Q: A phenylalanine is the lone aromatic residue in a mostly helical site on our target, a Rap1a immunity protein domain-containing protein from Erythrobacter dokdonensis.

Target: MIGYCLGAITGIADAAMTLNAVLTGKQTICLSKDVTADEMRLQFLVFVERRPDAMSLPAATVVIAVLQSSYPCKAGNS

Starting minibinder: SEERDKLIVDVVGDILRDFVRRQLKNFSKEEAIEATDDFLEAAGILLKEYSPPETADKIVEELRKIALEVLN

What kind of evidence do we have?

A: Every structure and every effect on binding is computed, not measured. Each step makes a replacement in the template, the best binder so far.

Q: First comes isoleucine 15 to tyrosine, in the first helix. The starting design has no reliable pose, so its contacts are unknown. Is binding diminished?

A: Yes, it is predicted to be. The pose stays uncertain, leaving no contacts to explain why.

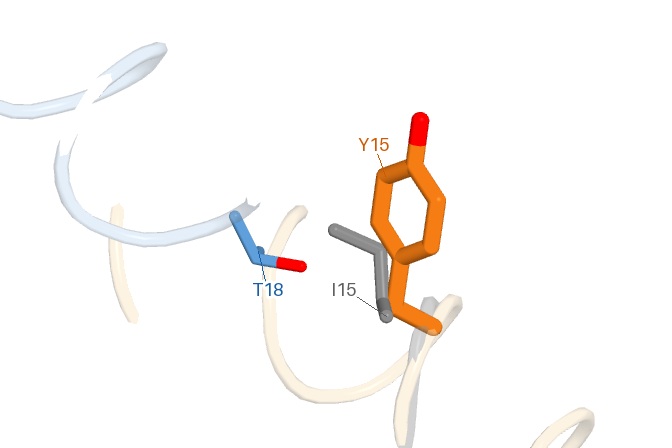
Isoleucine 15 to tyrosine near target Thr18, with the old binder overlaid on the new pose, the old side chain gray, the new orange and target residues blue. Dashes in these pictures mark polar contacts in a single prediction; the discussion ignores those that don't recur across predictions.

Q: Next is alanine 42 to asparagine, in the second helix, again without known contacts. Would it be preferred over the template?

A: Yes, it is predicted to bind better and becomes the template. A credible pose appears, with Asn42 hydrogen-bonding to target Asn20, Thr28 and Gln68. Its amide can both donate and accept hydrogen bonds, which probably anchors it in this polar patch.

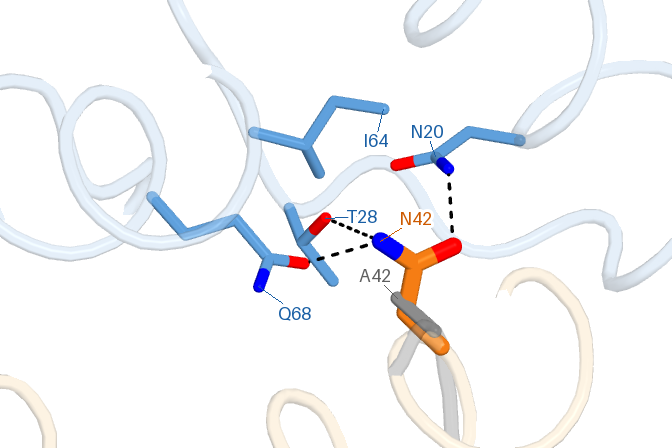
Alanine 42 to asparagine, with target Asn20, Thr28, Ile64 and Gln68.

Q: Binder Arg22, in the first helix, hydrogen-bonds to the side chain and backbone of target Ser69. Is arginine 22 to leucine worth pursuing?

A: No, predicted binding is worse, and the pose becomes unreliable. Leucine's side chain cannot make those bonds, which may help hold the helix in place.

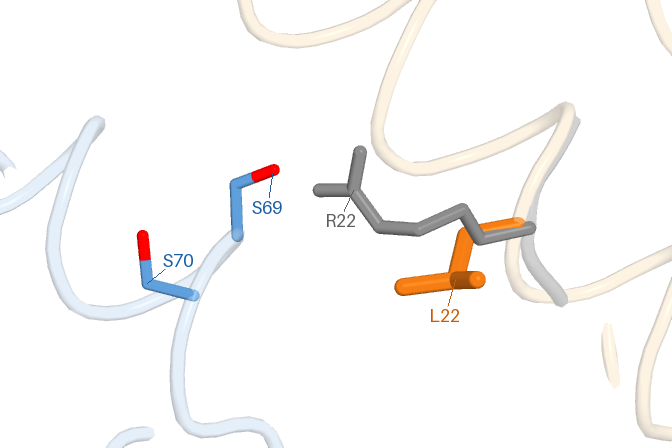
Arginine 22 to leucine, with target Ser69 and Ser70.

Q: Binder Glu31, in the second helix, only grazes target Lys74. Is glutamate 31 to asparagine a gain or a loss?

A: Seemingly a loss, with no dependable pose predicted. So faint a contact hardly explains it, though losing a negative charge near the lysine might contribute.

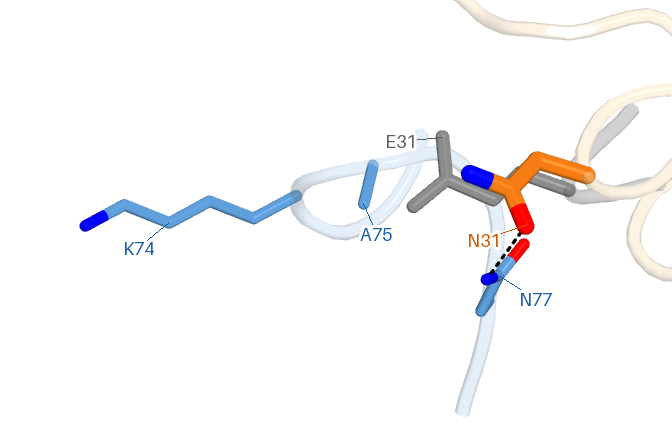
Glutamate 31 to asparagine, with target Lys74, Ala75 and Asn77.

Q: Further along that helix, Glu41 forms a salt bridge with target Lys26. Does glutamate 41 to glutamine diminish binding?

A: No, predicted binding is about the same, and the template stays. Gln41 merely brushes target Thr24, and binder Asn42 stops packing against target Thr28. The salt bridge appears dispensable.

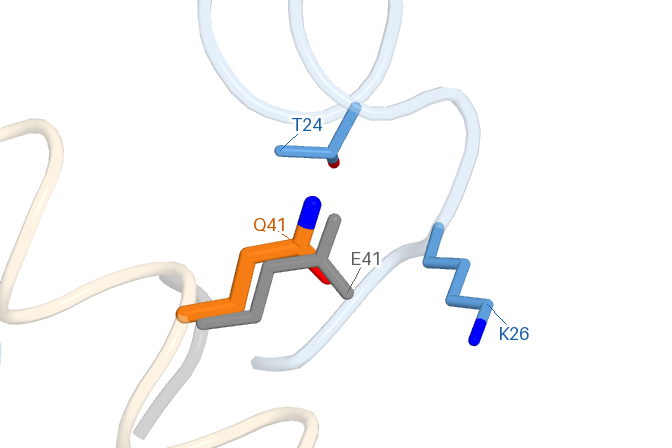
Glutamate 41 to glutamine, with target Thr24 and Lys26.

Q: Binder Ala43, in the same helix, has no consistent contact with the target. Would alanine 43 to phenylalanine be preferred?

A: Yes, it is predicted to bind far better and is carried forward. Phe43 rests against target Thr61. The backbone of binder Phe39 gains a hydrogen bond to target Gln68, while binder Asn42 stops packing there. The ring probably fills space that alanine leaves empty.

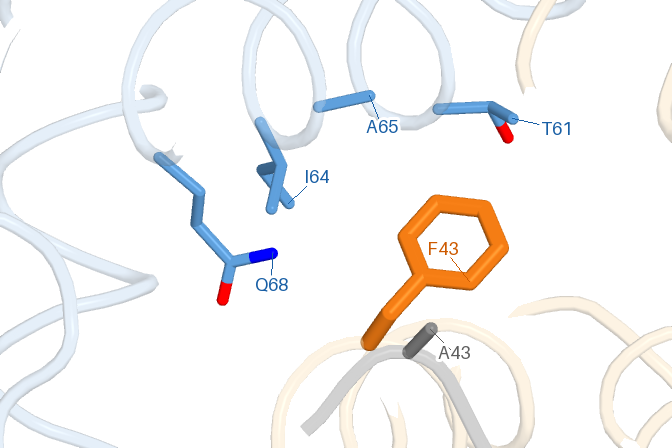
Alanine 43 to phenylalanine, with target Thr61, Ile64, Ala65 and Gln68.

Q: In the first helix, Leu7 lies against target Asp53 and Leu57. Is leucine 7 to tyrosine worth pursuing?

A: No, predicted binding is far worse. Tyr7 keeps both neighbors and even adds hydrogen bonds to Asp53, so the contacts don't explain the drop. Perhaps the larger ring fits awkwardly.

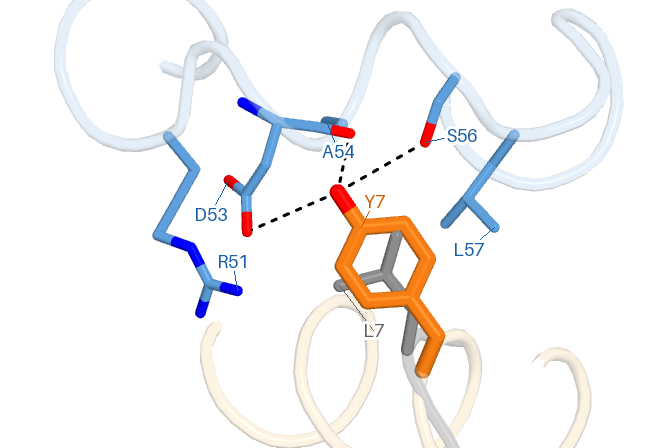
Leucine 7 to tyrosine, with target Arg51, Asp53, Ala54, Ser56 and Leu57.

Q: Binder Ile15 now nestles against target Phe47, Ala65 and Val66. Is isoleucine 15 to glycine a gain or a loss?

A: Seemingly a large loss in predicted binding. Gly15 only skims target Phe47 and Ser69, and binder Phe39 loses target Ala65, although binder Asp10 gains a backbone hydrogen bond with target Arg51. Glycine likely leaves a hydrophobic cavity and may loosen the helix.

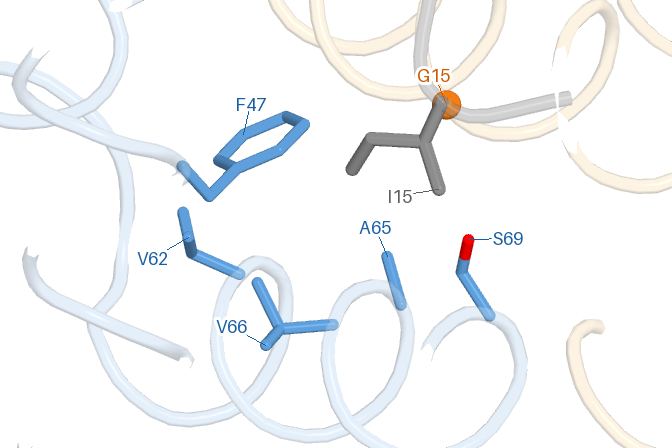
Isoleucine 15 to glycine, with target Phe47, Val62, Ala65, Val66 and Ser69.

Q: Late in the first helix, Gln23 makes glancing contact with target Pro72 and Lys74. Does glutamine 23 to leucine diminish binding?

A: Yes, sharply, in the prediction. Leu23 has no lasting target contact. Elsewhere, binder Arg4 loses target Pro58, binder Glu49 loses target Leu19, and binder Asn42 shifts its packing from target Asn20 to Gln68. The binder may sit differently, but the local contacts don't say why.

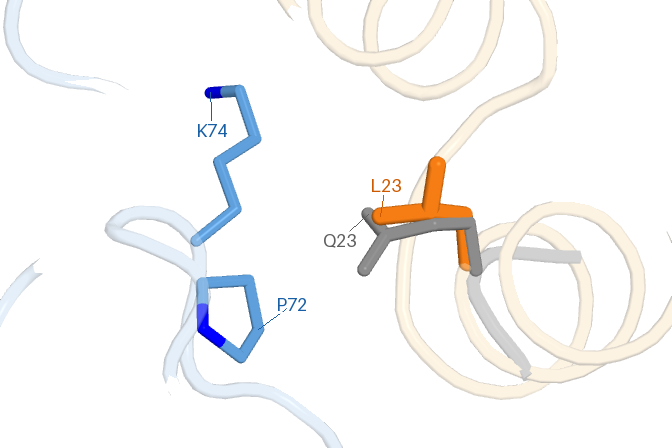
Glutamine 23 to leucine, with target Pro72 and Lys74.

Q: Back to Phe43, which leans on target Thr61. Would phenylalanine 43 to methionine be preferred?

A: No, neither is predicted to bind better, so phenylalanine stays. Met43 reaches target Thr61 and Ala65, nearby packing rearranges, and binder Phe39 loses its backbone bond to target Gln68. Nonpolar bulk seems to matter more than a ring.

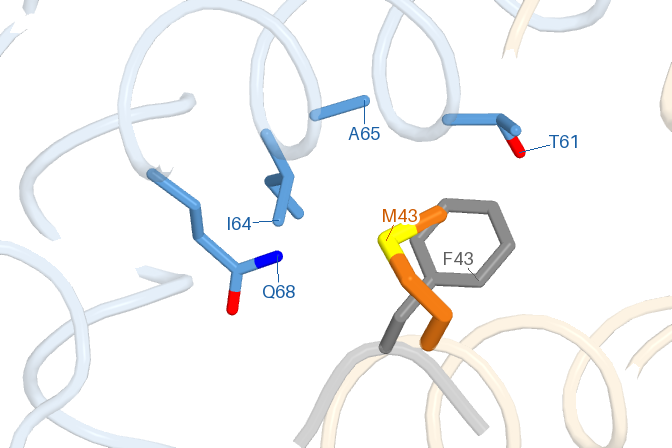
Phenylalanine 43 to methionine, with target Thr61, Ile64, Ala65 and Gln68.

Q: Late in the second helix, Glu49 sits against target Leu19. Is glutamate 49 to valine worth pursuing?

A: Yes, it is predicted to bind better and joins the template. Val49 scarcely reaches Leu19, while binder Phe39 picks up target Ser69. Removing a charge beside a nonpolar residue may be the benefit, since valine itself packs so little.

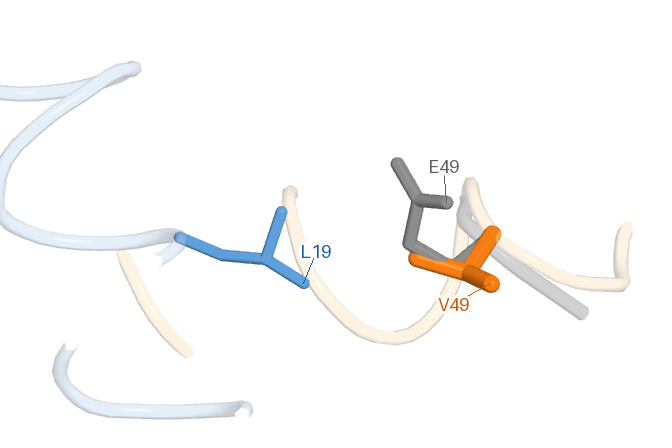
Glutamate 49 to valine, with target Leu19.

Q: In the binder's loop, Phe27 lies along target Lys74, Ala75 and Gly76. Is phenylalanine 27 to tyrosine a gain or a loss?

A: Seemingly a wash in predicted binding, so the template stands. Tyr27 keeps only Lys74, suggesting that the other loop contacts add little.

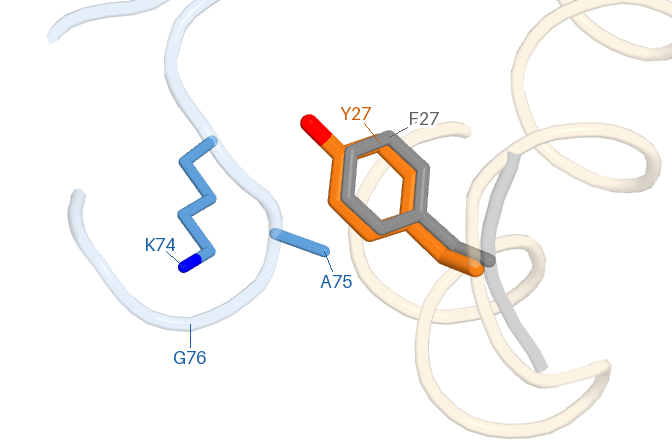
Phenylalanine 27 to tyrosine, with target Lys74, Ala75 and Gly76.

Q: Binder Phe39, in the second helix, covers target Ala65, Gln68 and Ser69, with a backbone hydrogen bond to Gln68. Does phenylalanine 39 to glycine diminish binding?

A: Yes, it is predicted to fall steeply. The backbone bond survives, but the packing vanishes. The ring probably supplies most of this position's grip, and glycine may also destabilize the helix.

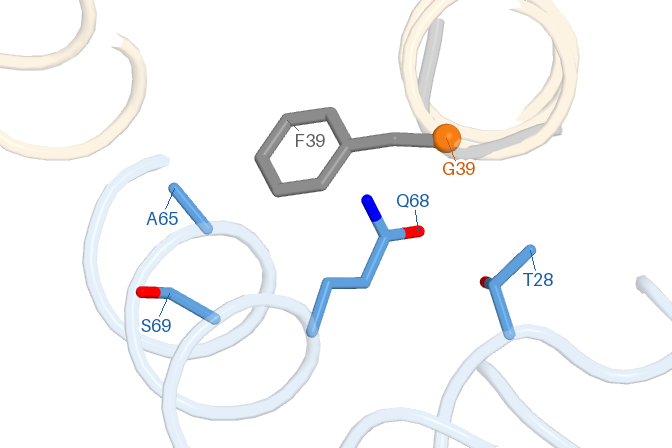
Phenylalanine 39 to glycine, with target Thr28, Ala65, Gln68 and Ser69.

Q: Binder Glu41 now touches target Thr24 as well as pairing with Lys26. Would glutamate 41 to leucine be preferred?

A: No, the two are predicted to bind about equally, and glutamate stays. Leu41 keeps Thr24 but gives up the salt bridge. As with glutamine, the charge here seems optional.

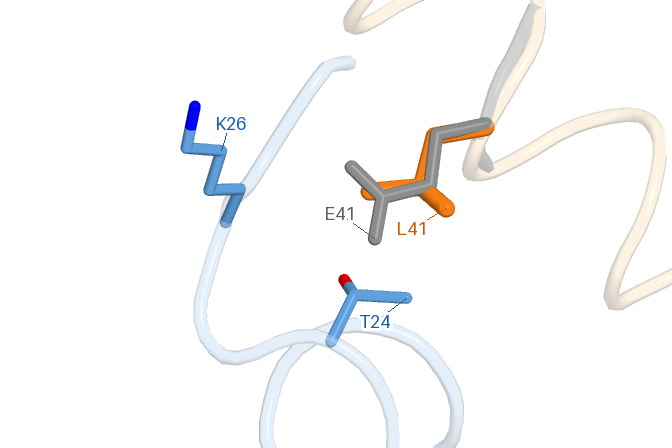
Glutamate 41 to leucine, with target Thr24 and Lys26.

Q: One helical turn earlier, binder Asp38 also packs against target Lys26 and forms a salt bridge with it. Is aspartate 38 to leucine worth pursuing?

A: No, it is predicted to bind far worse. Leu38 touches target Lys26 and Thr28 but cannot pair charges. Binder Asn42 gains hydrogen bonds to target Asn20 and Gln68, while binder Phe27 and Glu41 lose packing. Asp38 is probably the lysine's more important partner.

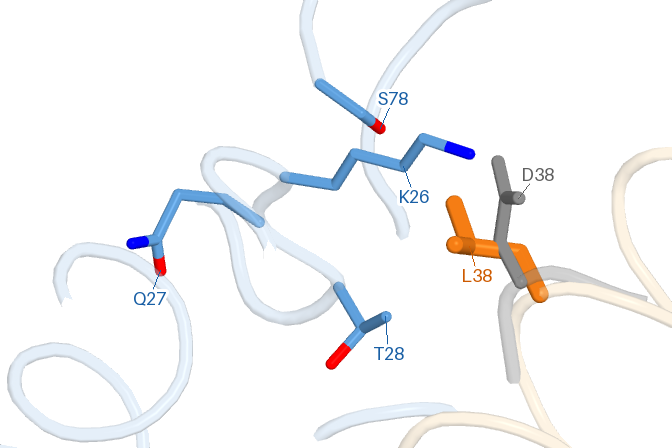
Aspartate 38 to leucine, with target Lys26, Gln27, Thr28 and Ser78.

Q: Binder Phe43 now contacts target Thr61 and Ala65. Is phenylalanine 43 to histidine a gain or a loss?

A: Seemingly a loss in predicted binding. His43 keeps only Thr61, binder Phe39 loses target Ser69 and its backbone bond to Gln68, and binder Asn42 changes hydrogen-bond partners. A smaller, polar ring likely suits this spot less well than phenylalanine or methionine.

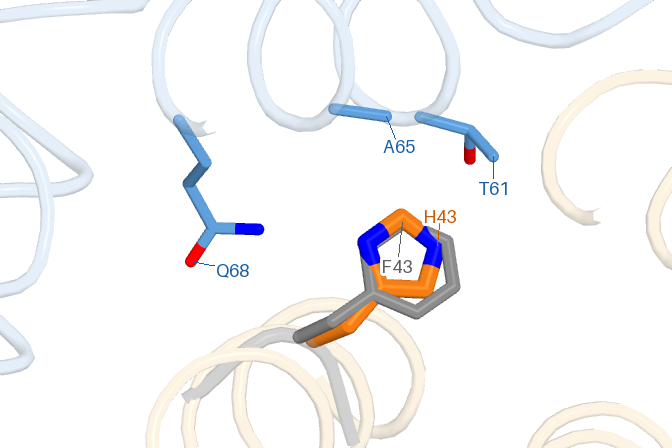
Phenylalanine 43 to histidine, with target Thr61, Ala65 and Gln68.

Q: Which design comes out best?

A: The one combining alanine 42 to asparagine, alanine 43 to phenylalanine and glutamate 49 to valine. It has a confidently modelled interface and is predicted to bind far better than the start.

Final binder: SEERDKLIVDVVGDILRDFVRRQLKNFSKEEAIEATDDFLENFGILLKVYSPPETADKIVEELRKIALEVLN

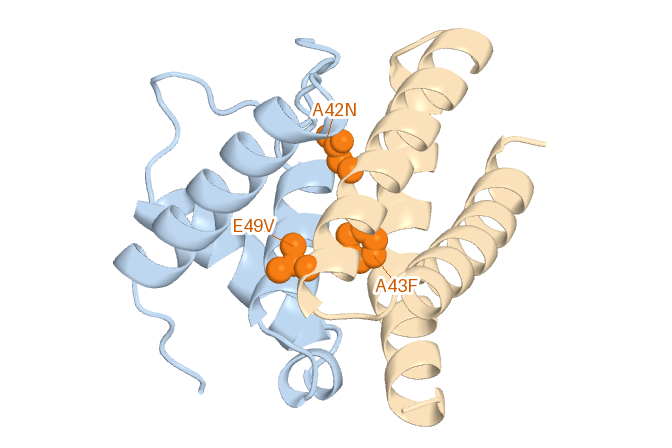
The final complex, with the target pale blue, the binder pale orange and side chains that differ from the start as orange spheres.

Q: What does this target want from a binder?

A: The predictions favor a nonpolar core: binder Leu7 against target Leu57, Ile15 against target Phe47, Ala65 and Val66, and Phe39 with phenylalanine or methionine at 43 along the target helix from Thr61 to Ser69.

Around it, they favor polar anchors: binder Asn42 bonding near target Thr28, Arg22 bonding to target Ser69, and Asp38 pairing with target Lys26. Valine beats glutamate at binder position 49, while 27 and 41 tolerate the replacements tried.

They disfavor glycine at binder positions 15 and 39, tyrosine at 7 or 15, alanine or histidine at 43, and leucine in place of Arg22 or Asp38. They also favor keeping binder Gln23 and Glu31, however faint their contacts look.